The target is the cation efflux system protein CusF, from an unclassified Variovorax.

Target sequence (residues unprefixed): MAEGKVESVEPDSITISHGPVPSLKWPSMTMGFSKPDANAFAEVKPGDTVRFEFKEGGPMGYELLTVQRVQPGAKQ

Starting antibody Fv (heavy chain H:, light chain L:, each numbered sequentially): VH: EVQLVESGPGLVQPSQSLSITCTVSGFDMGSGNLHWVRQSPGKGLEWLGVIGLDGTRYYNAAFISRLSITKDNSKSQVFFKMNSLQPNDTAVYYCDRFDNTHMSTDYWGQGTLVTVSA VL: DVLMTQSPLSLPVSLGDQASISCRSSQTRPGRNPRIYLEWYLQKPGQSPKLLIYKRYYFFYGVPDRFSGSGSGTDFTLKISRVEAEDLGVYYCFQSTRDSVTFGGGTKLEIK

Predicted structure:
Amino acid sequence: MAEGKVESVEPDSITISHGPVPSLKWPSMTMGFSKPDANAFAEVKPGDTVRFEFKEGGPMGYELLTVQRVQPGAKQ
Amino acid sequence: EVQLVESGPGLVQPSQSLSITCTVSGFDMGSGNLHWVRQSPGKGLEWLGVIGLDGTRYYNAAFISRLSITKDNSKSQVFFKMNSLQPNDTAVYYCDRFDNTHMSTDYWGQGTLVTVSA
Amino acid sequence: DVLMTQSPLSLPVSLGDQASISCRSSQTRPGRNPRIYLEWYLQKPGQSPKLLIYKRYYFFYGVPDRFSGSGSGTDFTLKISRVEAEDLGVYYCFQSTRDSVTFGGGTKLEIK
Repeated sequence: MAEGKVESVEPDSITISHGPVPSLKWPSMTMGFSKPDANAFAEVKPGDTVRFEFKEGGPMGYELLTVQRVQPGAKQ
Repeated sequence: EVQLVESGPGLVQPSQSLSITCTVSGFDMGSGNLHWVRQSPGKGLEWLGVIGLDGTRYYNAAFISRLSITKDNSKSQVFFKMNSLQPNDTAVYYCDRFDNTHMSTDYWGQGTLVTVSA
Repeated sequence: DVLMTQSPLSLPVSLGDQASISCRSSQTRPGRNPRIYLEWYLQKPGQSPKLLIYKRYYFFYGVPDRFSGSGSGTDFTLKISRVEAEDLGVYYCFQSTRDSVTFGGGTKLEIK
């Protein structure tokens, strides 16, 4: 489970600027995460703060499992 | 700017091991994935494996028994080792980067030719 | 494993022609592998492959707007609206599965 700010939402991915993930020894970074399908997580918008879970997507990248809005992001 | 440079032995004898070093500059290896790919006239481009942000590795099933990928973030180096080389392993070996922010394979090294003598 | 089949193997053109290159995946259920890992590369003689298109339609920096990518499911197409001399070379498609990465066999774009 990680937390971060949504930077962009695309049909196939969501880019999140997240805080550290200590269990994986990850620092704060901005990463793209794939969606399971184009309609997944439709409520999520740029600027939102989210809690999310993810898994390795295989040889390339990471895939979102869950996303929950914590606070609606600023709209500007 | 992102750069990747492969350094390898050139010539390898049959049944010997191959070791190649990829030296990286222009990005933090603790935040990016490094892939190994080879190219030969008979087989074209073949993906060999990857080492990820946290050191997680995936290998092509056809090579998993003889392939090892490791890295040293402090030296900005990724290490490729393949055992039991045969003449059909002759190829140009590349390292390349998958950028986890933009989700693209954006930079390739120039490659290093490895010839396994017949 | 997934096979990526490109066609044609050779595509002779005149400068200014439209070119269309196809790539087909043997993967019958692509929904488990993210489409965003479909990429197109151009390799010129003596050079390493260079990224043209990633995530099926997104252009890498500096790629001219005469290039376009399309496709869905298992069938993908790269189009060049007006071929220029700098576009000549071998084009590769590539797709990631959860277990591996697979390249197409290449399509050589060359002058008639």

All structures and binding outcomes here are predicted by computation, and none is measured.

Step 1 makes the replacements L:Y58F and L:R98G in the starting design, the initial reference. L:Y58 rests against E10, while L:R98 pairs with E63 but lies near the like-charged K55. In summary, predicted binding shows no clear shift. L:F58 keeps the E10 contact and L:G98 only grazes G57–P59, so losing an attraction and a repulsion together may even out.

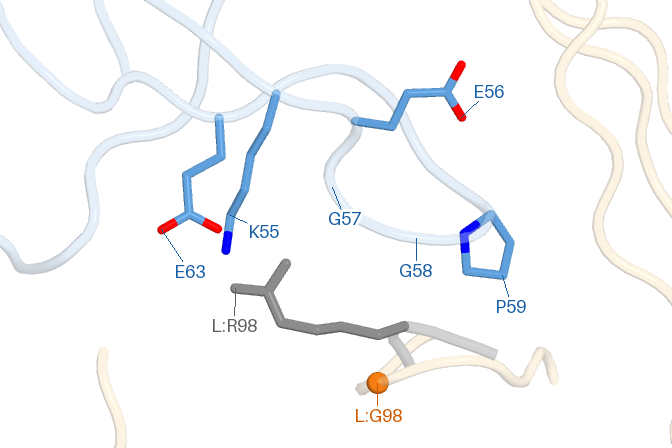
L:R98G near K55 and E63, with the old side chain gray, the new one orange and target residues blue. Throughout, dashed lines are the polar contacts of just the one model drawn; a bond that most other predictions lack is treated as absent in the text.

Step 2 tries H:Y58D and H:N100D. H:Y58 hydrogen-bonds to E56 and covers G58 and P59; H:N100 touches M31 and bonds backbone to backbone with G32. Predicted binding drops sharply. No reliable pose emerges, but carboxylates plausibly suit neither the acidic E56 nor these nonpolar surfaces.

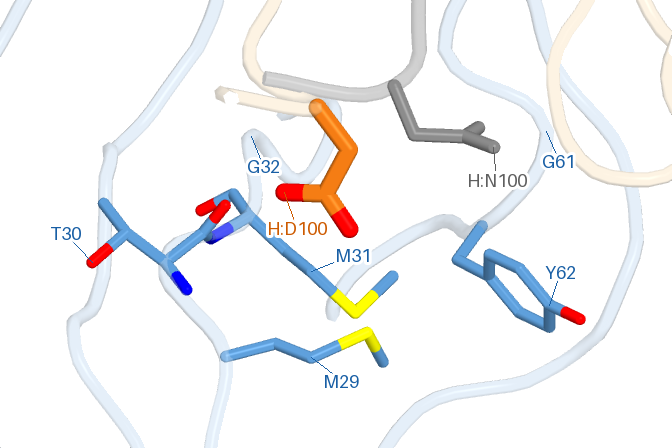
H:N100D beside M29–G32, G61 and Y62.

Step 3 pairs H:T101E with L:R98P, again removing that arginine. H:T101 lies against T30 and hydrogen-bonds to its backbone. The change seems to do nothing to modelled binding. H:E101 keeps the packing without the bond, L:P98 skims G57–P59, and new L:P34 contacts with D12, K35 and D37 may compensate.

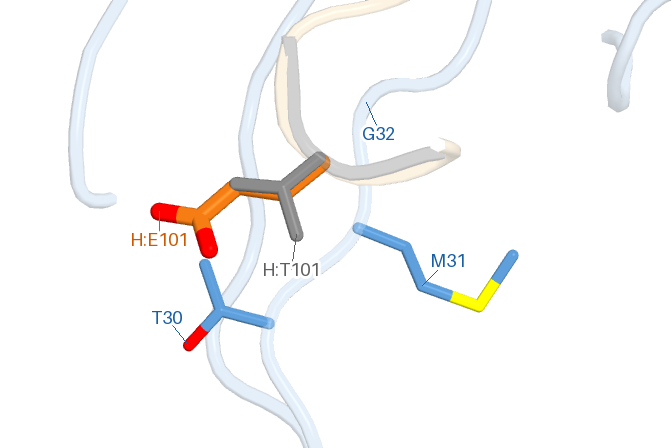
H:T101E beside T30, M31 and G32.

Step 4 introduces H:Y58L and H:F98N, replacing the tyrosine over P59 and a phenylalanine that sits on M60 and G61. The predicted direction is steeply downward. The pose is uncertain, though removing two rings probably strips much of the cover from this loop.

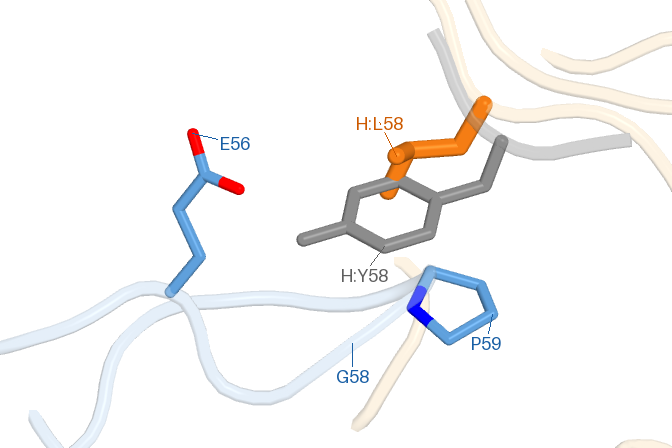
H:Y58L, laid onto the reference pose, with E56, G58 and P59.

Step 5 tests H:H35Y and L:D99Y. H:H35 contacts P59 and M60, whereas L:D99 only brushes P59. With these replacements, expected binding falls. No dependable pose shows why, but larger rings may crowd the loop.

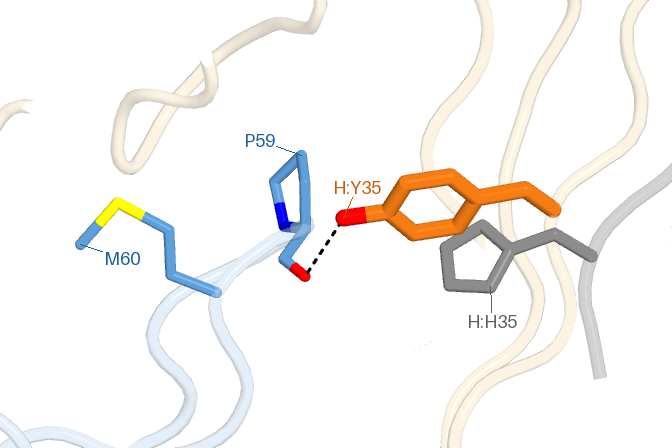
H:H35Y next to P59 and M60.

Step 6 brings in H:N33M and H:N100M. H:N33 scarcely reaches P59 and G61, and H:N100 lies on M31. The pair seems to help predicted binding and becomes the reference. H:M33 packs against P59, while H:M100 adds Y62 and keeps both M31 and the G32 backbone bond. Flexible nonpolar side chains likely suit this surface, outweighing losses such as the bond from L:Y37 to the M60 backbone.

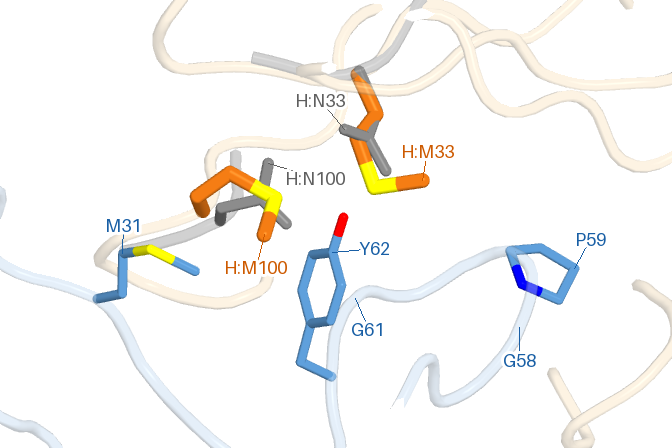
H:N100M and H:N33M among M31, G58, P59, G61 and Y62.

Step 7 combines L:R35F and L:K55E. L:R35 touches S34, and L:K55 forms a salt bridge with E10 and a hydrogen bond with S13. The computed trend in binding is downward. L:F35 finds no lasting partner and L:E55 hardly reaches S13. Reversing the charge opposite E10 is a likely cost, though it is not tested alone.

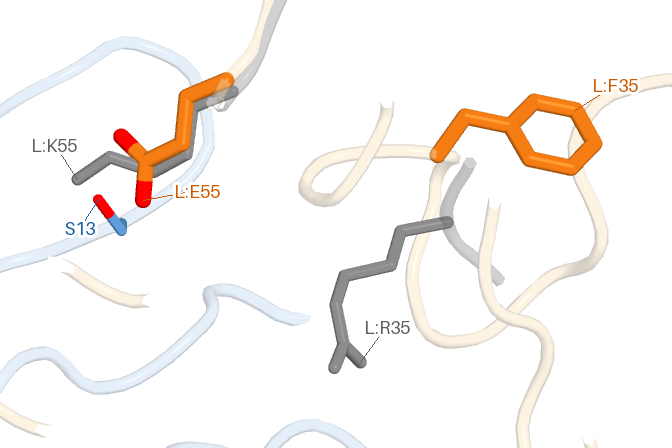
L:R35F and L:K55E near S13, with the old binder laid onto the new pose.

Step 8 makes H:G52D and L:R32N, at two positions without stable target contacts. Predicted binding rises, and this design becomes the reference. H:D52 hydrogen-bonds to Y62, while L:N32 stays unengaged. Nearby, H:L53 gains M29 and H:Y58 bonds to the G57 backbone, although H:T56 loses its bond to E56. The new polar anchor and the adjustments around it may explain the gain.

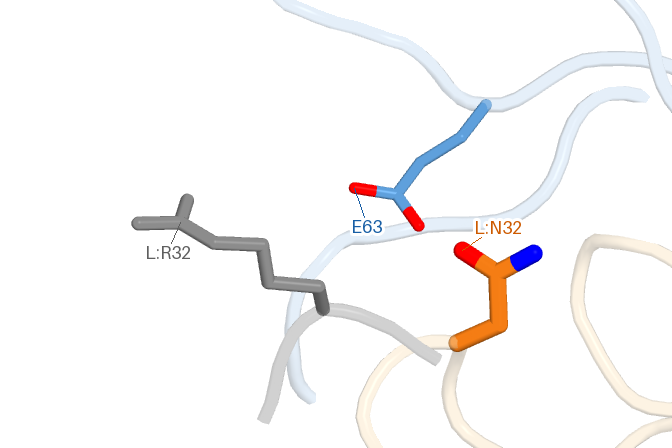
L:R32N and E63, with the old binder laid onto the new pose.

Step 9 tries H:Y58D with L:R98T. The tyrosine spans G57–P59, and the arginine now just grazes that loop. The change seems to hurt modelled binding. L:T98 touches G57, but H:D58 retains only a trace of contact with P59. Since other L:R98 replacements are tolerated, the missing ring is the likelier cause.

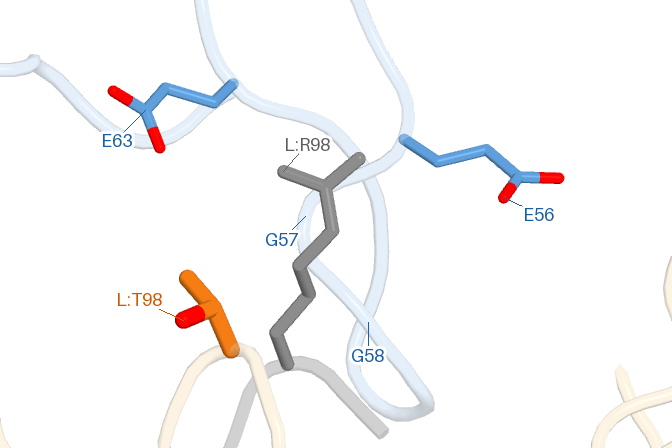
L:R98T near E56, G57, G58 and E63.

Step 10 pairs H:T105A with L:S96D. H:T105 lightly touches M60, and L:S96 sits against it. Overall, the binding prediction moves down. H:A105 loses contact, while L:D96 stays on M60, where burying a charge beside a nonpolar side chain is probably costly.

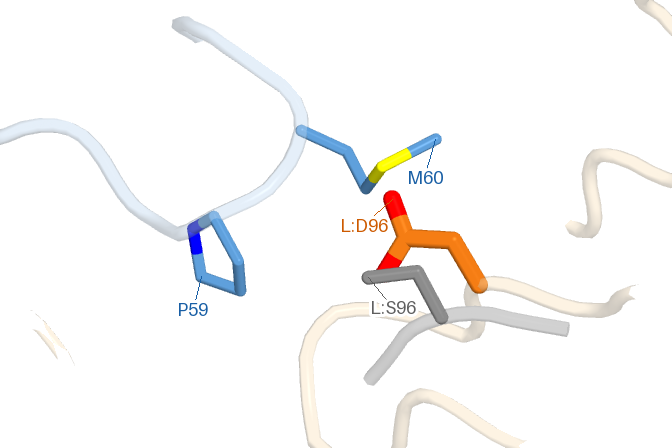
L:S96D beside P59 and M60.

Step 11 introduces L:S96L and L:V101W, replacing that same serine and a valine at the edge of P59. Expected binding drops a long way. L:L96 contacts M60 and L:W101 contacts P59, but H:Y58 loses G57 and H:T101 loses a backbone bond to G32. The added bulk may push the target out of position.

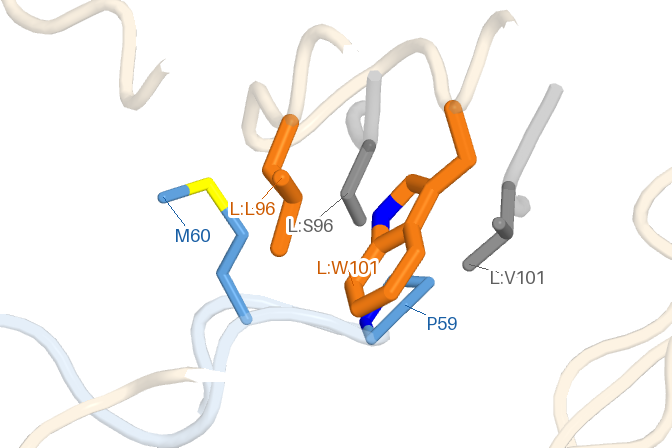
L:S96L and L:V101W around P59 and M60.

Step 12 shortens two side chains with L:I36V and L:E39D. L:I36 lies against D12 and S34, and L:E39 brushes M60. This seems to leave predicted binding unchanged. L:V36 disengages and L:D39 still brushes M60, while L:Y37 shifts from M60 to D12, perhaps making up the loss.

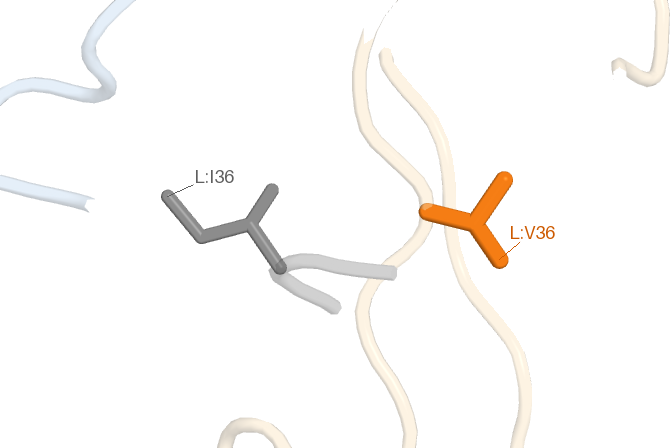
L:I36V, with the old binder laid onto the new pose and no target residue close enough to draw.

Step 13 tests L:I36D and L:V101G, removing the isoleucine on D12 and S34 and the valine near P59. In short, computed binding heads downward. Neither new residue holds a contact. As valine also loses contact at L:36 without evident harm, the cause may be negative charge near D12, or the gap left by glycine.

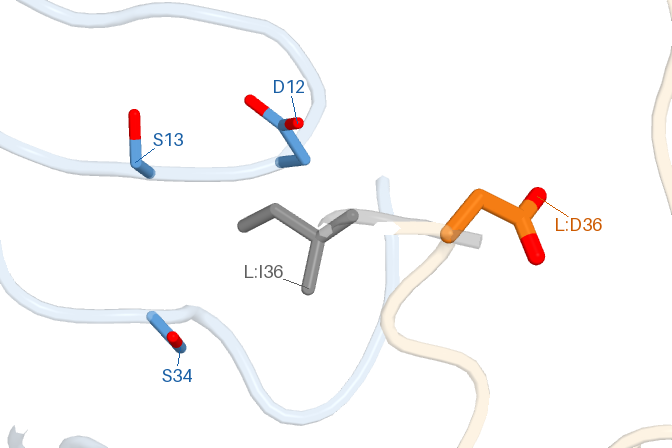
L:I36D near D12, S13 and S34.

Step 14 combines H:T101R and L:R98P. H:T101 touches T30 and bonds to the T30 and G32 backbones, while L:R98 is marginal. Predicted binding rises, making this the reference. H:R101 forms a salt bridge with E7 and keeps the T30 packing and G32 bond; L:P98 remains peripheral. Step 3 has the same proline with H:E101 and no gain, which points to the positive charge, although the backgrounds differ.

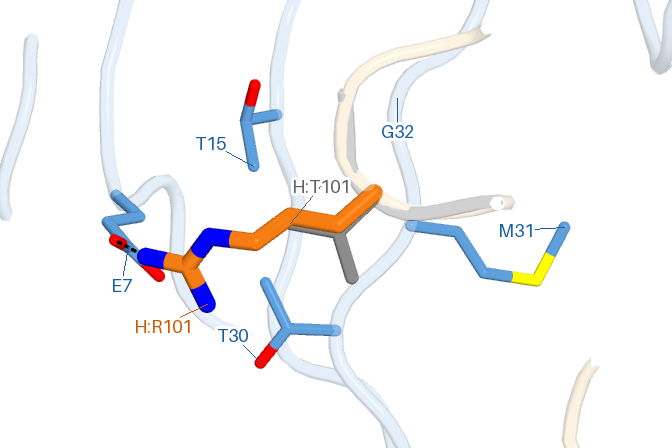
H:T101R with E7, T15 and T30–G32.

Step 15 makes H:D54N and L:P34R. H:D54 rests on L24 and K25, and L:P34 has no regular partner. The change seems to make little difference to modelled binding. H:N54 hydrogen-bonds to W26 and E56, and L:R34 stays free. H:Y58 loses G57 and H:F98 loses G61, so gains and losses may cancel.

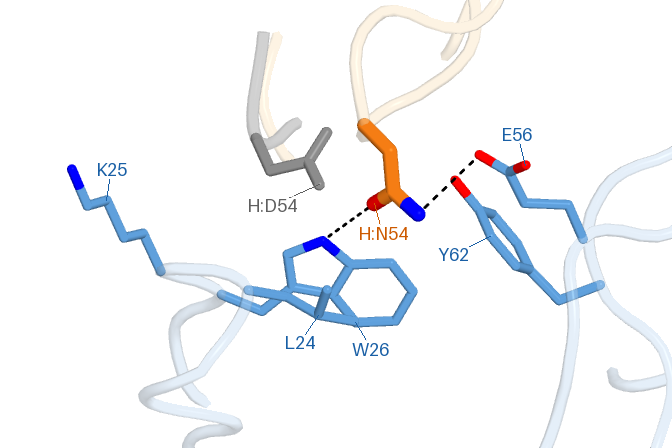
H:D54N among L24, K25, W26, E56 and Y62.

Step 16 tries H:D54H, at the same L24 and K25 site, with L:Y37R. L:Y37 packs against D12 and S34 and hydrogen-bonds to both. The predicted direction of binding is downward. H:H54 keeps only L24, and L:R37 retains the S34 bond but trades D12 for M60. These shifts, along with the loss of the bond between H:D52 and Y62, may account for the decline.

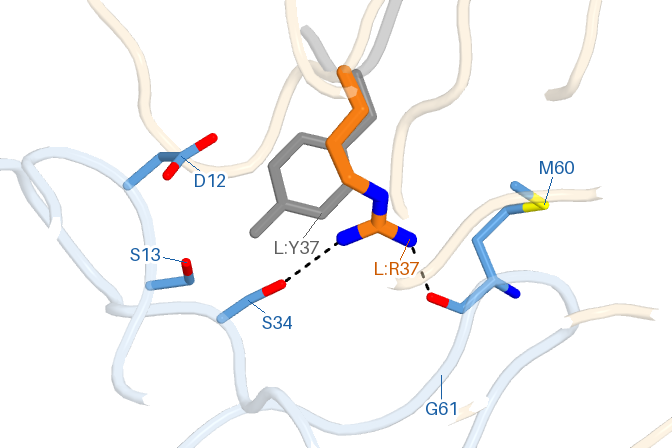
L:Y37R among D12, S13, S34, M60 and G61.

The best design comes from step 14 and carries H:N33M, H:G52D, H:N100M, H:T101R, L:R32N and L:R98P. It is predicted to bind far better than the start, with a confidently modelled interface.

Final sequence: VH: EVQLVESGPGLVQPSQSLSITCTVSGFDMGSGMLHWVRQSPGKGLEWLGVIDLDGTRYYNAAFISRLSITKDNSKSQVFFKMNSLQPNDTAVYYCDRFDMRHMSTDYWGQGTLVTVSA VL: DVLMTQSPLSLPVSLGDQASISCRSSQTRPGNNPRIYLEWYLQKPGQSPKLLIYKRYYFFYGVPDRFSGSGSGTDFTLKISRVEAEDLGVYYCFQSTPDSVTFGGGTKLEIK

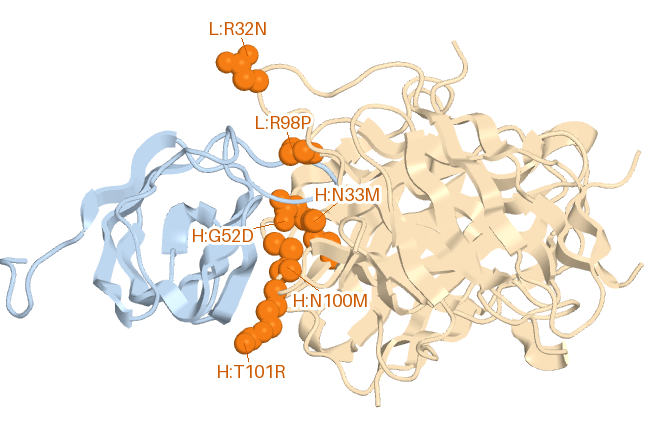
The final complex, with the target pale blue, the binder pale orange and side chains that differ from the start as orange spheres.

The predictions favor a snug, largely aromatic cradle for the target's P59 and M60, built from H:H35, H:W47, H:V50, H:Y58, H:F98 and L:F94, with small uncharged residues at L:96 and L:101. Along the M29–S34 strand, they favor flexible nonpolar side chains such as H:M100 and H:M103, together with backbone bonds to G32. Around these patches, they favor positive charges at H:101 and L:55 facing E7 and E10, a hydrogen-bond partner for Y62 at H:52, and L:Y37 against D12 and S34.

Because the replacements come in pairs, individual credit remains an inference. With that caution, the predictions argue against removing the rings at H:58, H:98 or L:37, adding bulk to the cradle, and placing acids against the methionines or near E10 and D12.